The target is the galectin-related protein-like protein from Rajidae, or possibly one domain of it.

Target sequence: MAGSAAKRDRTIVDGDHLNNSLTSPDSEDAPRLTVPFCGSVKGGMRPGKKIIVMGMVDPNPASFEISLCCGDGDVSPADVAIELQARFTDQQFVRNAFVSGQWGEEESSTPYFPFIPDQPFRLEIHCEYQRFRILVDKHQLFDFHHRVQNFSAINEIKIIGDLQLTKLG

Starting minibinder sequence: SLFDNVSEATKEVLRRIIRYSDKLEAKGGDQSLHRKNALGFFQHHFGSEGVKDLDVSRDEDFAKLMALIRKAAQ

This is the structural model for those sequences.
């Protein structure tokens, strides 16, 4: 088993009313998703659960990150179960984990870099018994073997960097 | 055509590759990373036959790849 892991916290809103098709920001049921974003994963992760992140890559991006974190631990800094980083300067889509105060080994093998500047994307994180599976635009790119085994503790999603969020579910 | 069974999800990504390729052509920037990613996407979904001898750092070879991508995206 290569590498090790950590996590961060805030709300994911299951059944959230996202209105990324509106041109007006003053719609009653259309809360804006802002980056940096921090949200909670209700009940934490578990095998069979998935998270869908839809966004628009900035026109001149340097990087963005999407992390699943353990936000309710008494340990600082908190564990990060998986940090996905899109680096546009060298087109690396990398992942790692922060466990017990240390980053593990970075994993970077992918068949291609799936993020295109100024274009939309749909990213899915599927939690399975042994791994996260990562899909972009409905194509699986890699998996990431679990380094944090207490799935219910993985209860926070953080999204930062050079993108706009259009939907989180 | 060789591309009769291309999923709509794959076509949409091909169209995004085409749009960004056109944008880079218009502004004259460094295309080297984009070209490698376009080739990698194509090889992953369509195999390497037909493109295995292309050197996409060369404009002529990238144009050949883009012709295949445009056909697959139709």
């Amino acid at each position: 088993m290569a590498g090790s892991a950590a996590k961060r916290d805030r709300t994911i809103v299951d059944g959230d009313h996202l209105n990324n098709s509106l041109t007006s920001p003053d719609s009653e049921d259309a809360p804006r998703l802002t980056v940096p974003f921090c949200g909670s994963v209700k009940g934490g992760m578990r095998p069979g659960k998935k998270i869908i992140v839809m966004g628009m890559v900035d026109p001149n991006p340097a990087s963005f990150e999407i992390s699943l974190c353990c936000g309710d631990g008494d340990v600082s800094p908190a564990d990060v179960a998986i940090e996905l980083q899109a680096r546009f300067t060298d087109q690396q889509f990398v992942r790692n984990a922060f466990v017990s105060g240390q980053w593990g080994e970075e994993e970077s093998s992918t068949p291609y870099f799936p993020f295109i500047p100024d274009q939309p994307f749909r990213l899915e994180i599927h939690c399975e018994y042994q791994r996260f599976r990562i899909l972009v635009d409905k194509h699986q790119l890699f998996d990431f073997h679990h380094r944090v085994q207490n799935f219910s503790a993985i209860n926070e999603i953080k999204i930062i960097g050079d993108l706009q969020l259009t939907k989180l579910g | 055509s060789l591309f009769d069974n291309v999923s709509e999800a794959t076509k949409e990504v091909l169209r995004r590759i085409i749009r960004y390729s056109d944008k880079l052509e218009a502004k004259g920037g460094d295309q080297s990373l984009h070209r490698k990613n376009a080739l990698g996407f194509f090889q992953h979904h369509f195999g390497s036959e037909g493109v295995k001898d292309l050197d996409v750092s060369r404009d002529e070879d990238f144009a050949k790849l883009m012709a295949l991508i445009r056909k697959a995206a139709q």

Every structure here is a computer model, and every outcome is a prediction drawn from the modeled interface rather than a measurement.

## Trial 1: R19→Q

Q: What is the verdict on R19→Q, in the binder's first helix: a help, a hindrance or neither?

A: Neither, by prediction. R19 hydrogen-bonds to the target's Q119, and glutamine does the same. A neutral amide can donate a hydrogen bond just as arginine can, so the positive charge seems unnecessary here. The starting design remains the running best.

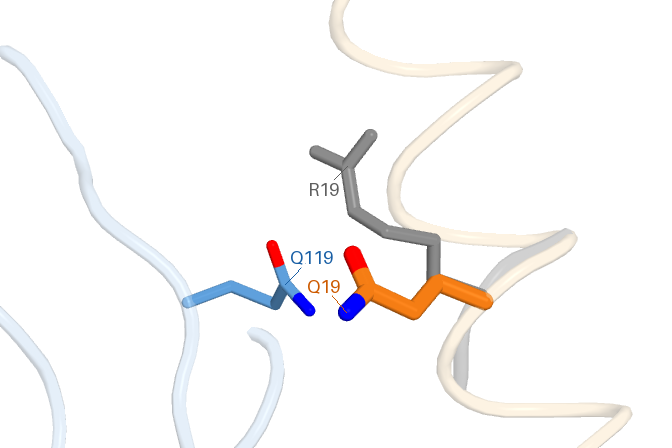
R19→Q beside the target's Q119, with the old side chain gray, the new one orange and target residues blue. Here and below, any dashes link polar atoms that lie close in one sampled model; a bond that most other predictions lack is treated as absent in the text.

## Trial 2: R16→K

Q: How does R16→K, also in the first helix, compare with the running best?

A: It is predicted to outperform it. R16 lies against the target's Q119 and P120, hydrogen-bonds to the P120 backbone and forms a salt bridge with D137. Lysine keeps all of this except the packing against P120.

No new contact explains the gain. Perhaps lysine's compact charged tip fits between the backbone and the acidic D137 more easily than arginine's broad one. K16 is carried forward.

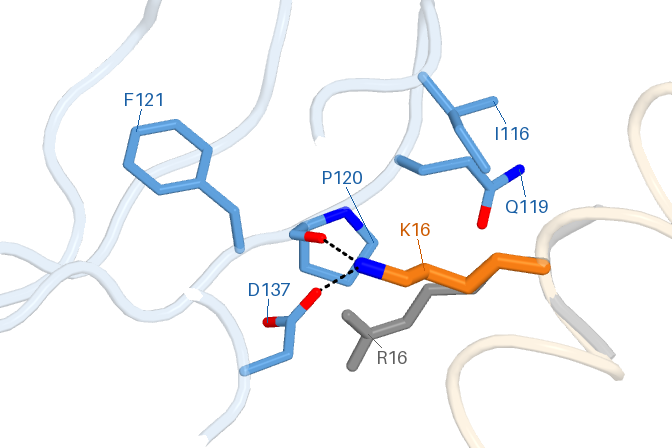
R16→K with the target's I116, Q119, P120, F121 and D137.

## Trial 3: A9→L

Q: Is A9→L, early in the first helix, expected to enhance or reduce affinity?

A: It is expected to reduce it greatly. A9 rests against the target's K138, and so does leucine, so the contacts alone do not explain the drop. A plausible reading is that the helix lies close to this target loop, leaving room for a methyl group but little more. A9 stays.

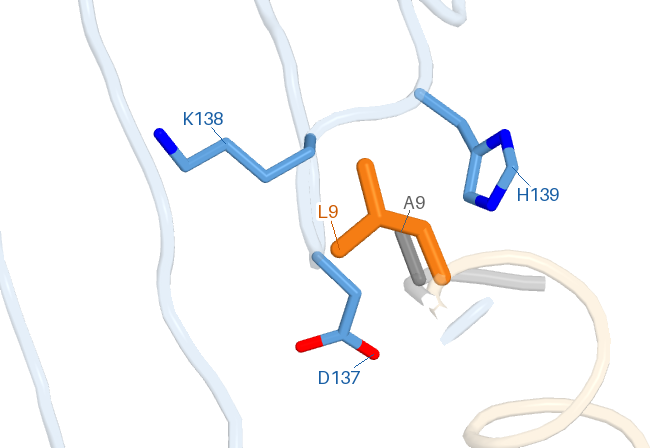
A9→L with the target's D137, K138 and H139.

## Trial 4: Y20→V

Q: After Y20→V in the first helix, does predicted binding go down?

A: Yes, steeply. The ring of Y20 covers the target's I116 and P117, nonpolar residues that suit a broad aromatic face. The valine variant cannot be placed reliably on the target, so its contacts are unknown. Valine is probably too short to cover this patch, and it is also less at home in a helix. Y20 is retained.

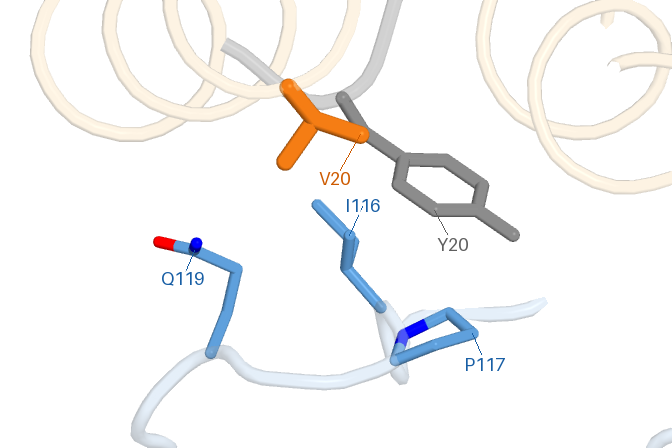
Y20→V with the target's I116, P117 and Q119.

## Trial 5: I17→L

Q: Briefly, what does I17→L in the first helix do to binding?

A: It has no clear predicted effect. I17 only grazes the target's I116, while leucine settles against it more fully. The side chains are equally large and both hydrophobic, and the closer contact apparently adds little. The running best keeps I17.

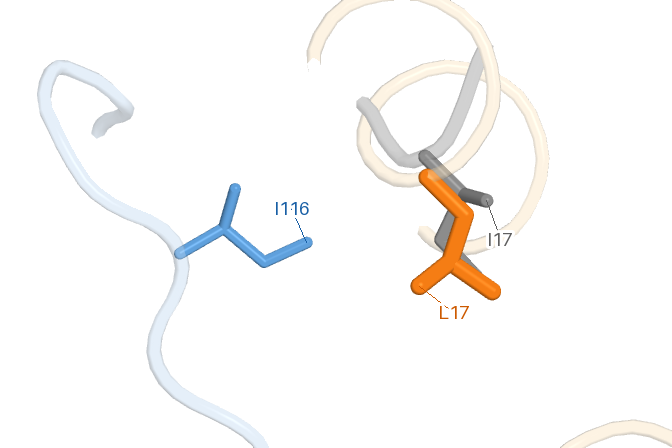
I17→L next to the target's I116.

## Trial 6: H34→S and F41→D

Q: Are H34→S and F41→D, made together in the second helix, a help, a hindrance or neither?

A: A major hindrance, the model predicts. Beforehand, H34 just brushes the target's Q91, and F41 lies against the target's Y112. Afterwards, no trustworthy bound arrangement emerges.

F41→D is the likelier cause, since it replaces a ring suited to Y112 with a short, charged group that is costly to bury. Neither edit is tried alone, so this remains an inference. Both are dropped.

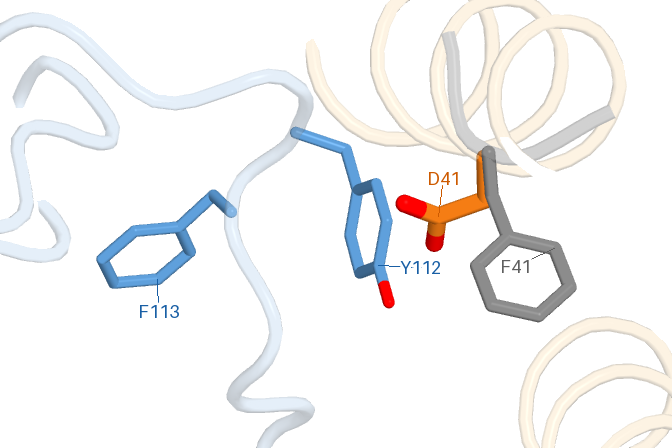
F41→D, with the variant laid onto the earlier design's pose, beside the target's Y112 and F113.

## Trial 7: Y20→Q and K23→E

Q: How does pairing Y20→Q with K23→E, both in the first helix, measure up against the running best?

A: It is predicted to fall far short. Glutamine still reaches the target's I116 but gives up P117. The salt bridge from K23 to the target's D118 disappears, and E23 finds no lasting partner. The binder's K16 now touches I116, which evidently does not compensate.

Losing the aromatic cover and putting a negative charge near D118 could each do harm, and this trial cannot separate them. Neither edit is kept.

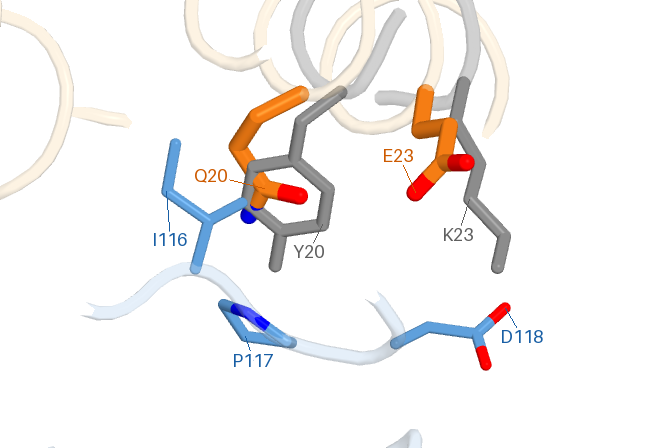
Y20→Q and K23→E with the target's I116, P117 and D118.

## Trial 8: K16→V

Q: Should K16→V in the first helix be expected to raise or lower affinity?

A: It is expected to lower it sharply. K16 runs along the target's Q119, hydrogen-bonds to the P120 backbone and pairs with D137. With valine, the model is unsure how the binder sits. A short hydrocarbon side chain can supply neither the hydrogen bond nor the charge, which suggests that this site favors a long, basic residue. K16 stays.

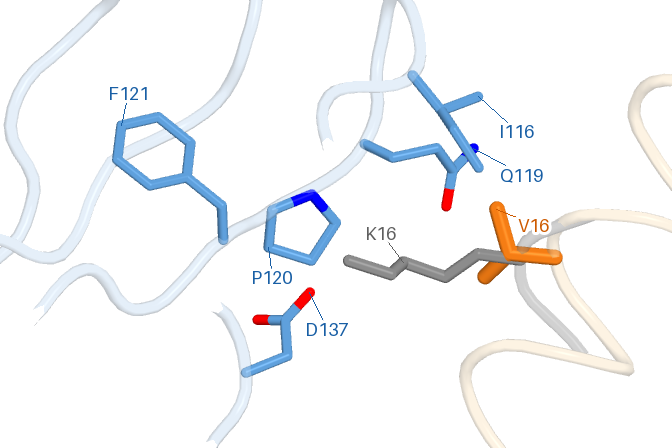
K16→V with the target's I116, Q119, P120, F121 and D137.

## Trial 9: G40→L

Q: Does predicted binding fall after G40→L in the second helix?

A: No, it rises. G40 makes only glancing contact with the target's P111 and Y112, and in this model leucine does no more, so the contacts do not account for the gain. Replacing flexible glycine with leucine may steady the helix, and it also puts a nonpolar side chain near the target's rings. L40 joins K16 in the running best.

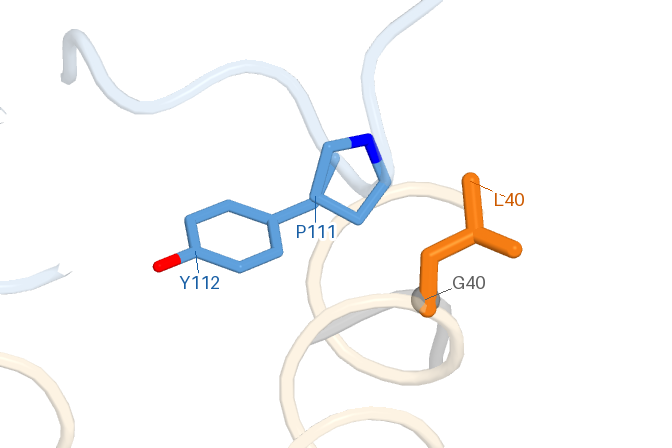
G40→L beside the target's P111 and Y112.

## Trial 10: S32→T

Q: In short, what does S32→T in the second helix mean for binding?

A: Essentially no predicted change. Neither serine nor threonine makes a persistent contact with the target here. The edit keeps a hydroxyl and adds only a methyl group, so a level result is unsurprising. S32 remains.

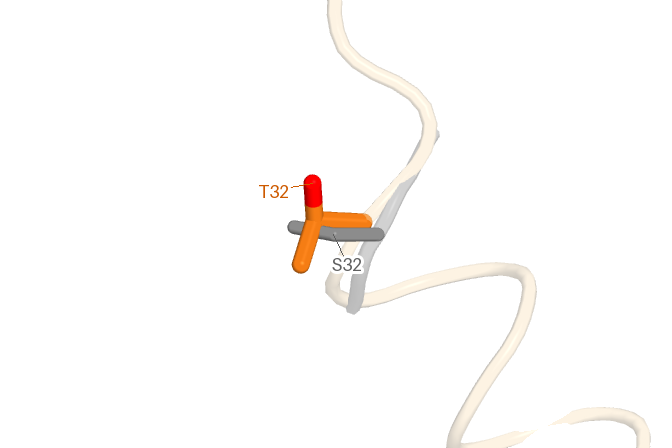
S32→T, with no target residue close enough to be drawn.

## Trial 11: L14→A and G29→A

Q: What is the verdict on L14→A in the first helix together with G29→A in the loop that follows it?

A: A predicted help. Neither position holds a steady contact with the target, before or after. The difference appears at the binder's T10, which adds a backbone hydrogen bond to the target's H139.

The effect is presumably indirect: a smaller residue at 14 might let the helix settle differently, or alanine at 29 might stiffen the loop. Neither edit can be credited separately, and both are carried forward.

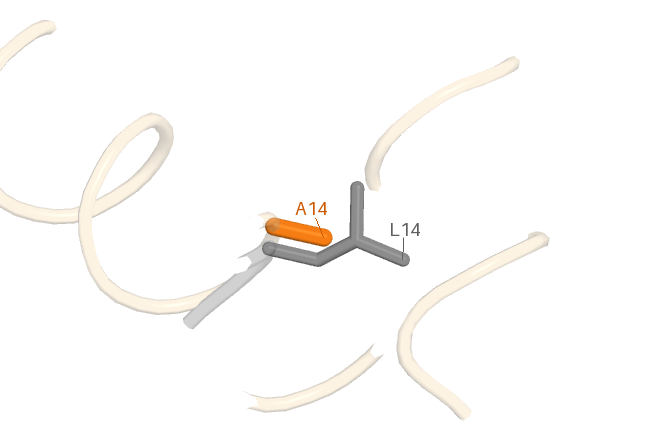
L14→A, with no target residue near enough to be shown.

## Trial 12: N37→F

Q: How does N37→F, in the second helix, fare against the running best?

A: It is predicted to do much worse. In the running best, N37 fits against the target's Q91 and F113 and hydrogen-bonds to the F113 backbone. Phenylalanine touches those residues and Y112 too, but cannot make that bond.

Elsewhere, T10 loses its backbone bond to the target's H139, and L40, which by now rests on Y112, loses that contact. The bulky ring may be pushing the binder out of position, so reaching more of the target need not mean fitting it better. N37 is kept.

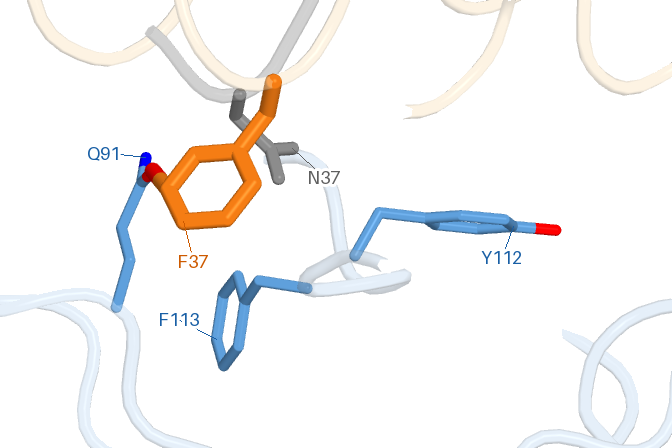
N37→F with the target's Q91, Y112 and F113.

## Trial 13: T10→V and K16→G

Q: Are T10→V and K16→G, combined in the first helix, expected to enhance or reduce affinity?

A: They are expected to reduce it. Valine resembles threonine in shape but lacks the hydroxyl, and it merely leans on the target's H139 where T10 forms hydrogen bonds. G16 makes a backbone hydrogen bond to the target's Q119, but lysine's links to P120 and D137 are gone.

Either loss could contribute. The drop is milder than with K16→V alone, though the background design differs, so lost charge may not be the whole story for valine at 16. Both edits are discarded.

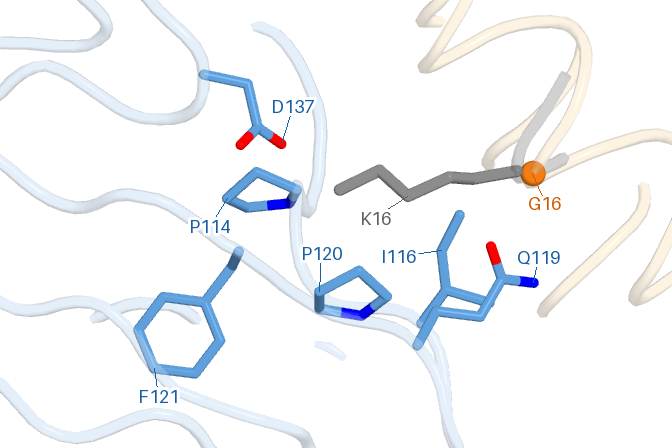
K16→G with the target's P114, I116, Q119, P120, F121 and D137.

## Trial 14: Y20→V

Q: When Y20→V is made in the first helix of the current running best, does predicted binding go down?

A: Yes, by a wide margin again. This time the variant can be placed, and valine touches the target's I116 but not P117. Glutamine at 20 also misses P117 in trial 7, which supports the idea that tyrosine's value lies in spanning the whole patch. Y20 stays.

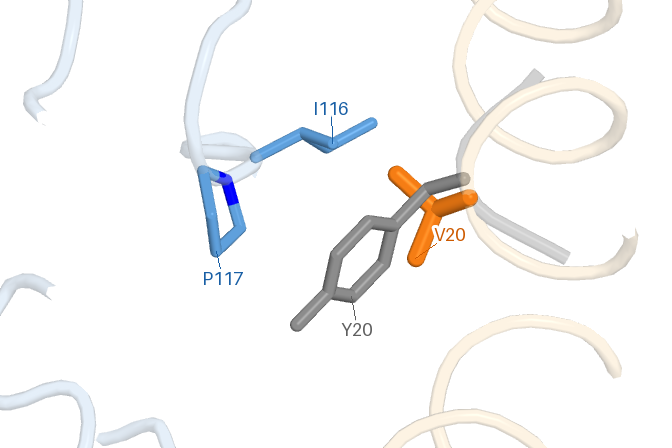
Y20→V beside the target's I116 and P117.

## Trial 15: I17→Y

Q: Briefly, how does I17→Y in the first helix affect binding?

A: It is predicted to impair it. Where I17 only skims the target's I116, tyrosine presses against it and hydrogen-bonds to the backbone of the target's F113. However, T10 loses its backbone bond to H139.

Since leucine is tolerated here, the trouble may be tyrosine's greater size, which could shift the helix and cost more than the new contacts return. I17 is retained.

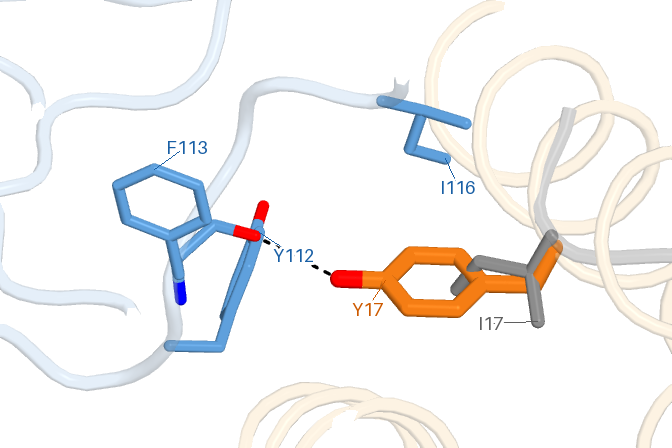
I17→Y with the target's Y112, F113 and I116.

## Trial 16: A9→K and L40→V

Q: Do A9→K in the first helix and L40→V in the second help, hinder or do neither?

A: They are predicted to hinder severely. Like alanine, K9 touches the target's K138. It adds a hydrogen bond to the K138 backbone, along with packing and a backbone hydrogen bond at H139, while T10 loses its own backbone bond to H139. V40 meets the target's Y112, as L40 does.

Crowding at 9 would fit the result for A9→L, and lysine also brings a positive charge next to K138. Yet valine may weaken the second helix, so the cause cannot be pinned on one edit. Neither is adopted.

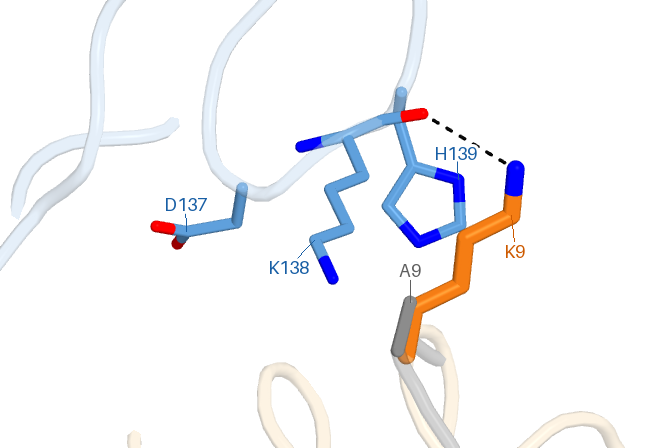
A9→K with the target's D137, K138 and H139.

## What the predictions favor

The best design overall comes from trial 11 and carries L14→A, R16→K, G29→A and G40→L. It is predicted to bind far better than the start, and its interface is modeled with confidence.

Final sequence: SLFDNVSEATKEVARKIIRYSDKLEAKGADQSLHRKNALLFFQHHFGSEGVKDLDVSRDEDFAKLMALIRKAAQ

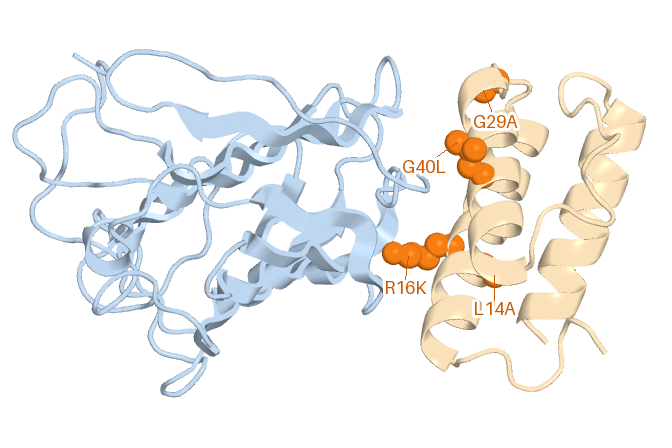
The whole final complex, with the target pale blue, the binder pale orange and the side chains that differ from the start as orange spheres.

Along the binder's first helix, the predictions favor a small residue at 9 against the target's K138, and threonine at 10 hydrogen-bonding to H139. Position 16 suits a long, basic side chain, lysine more than arginine, reaching the P120 backbone and D137. Position 20 suits an aromatic ring across I116 and P117. K23 pairs with D118, though it is never edited alone. There is some freedom at 17, which takes isoleucine or leucine, and at 19, where arginine or glutamine can bond to Q119.

Along the second helix, the predictions favor a compact polar residue at 37 that bonds to the target's F113 backbone, with leucine at 40 and probably an aromatic residue at 41 against Y112. The binder's V13 on D137, L33 on Q91, H44 on P111 and Y112, and H45 on Y112 and H139 complete the interface but are untested. Away from the target, alanines at 14 and 29 are favored as a pair.

The models argue against added bulk at 9, large rings at 17 or 37, valine at 16 or 20 and, less certainly, acidic residues at 23 or 41. They give no reward for extra contacts that come at the expense of the existing fit.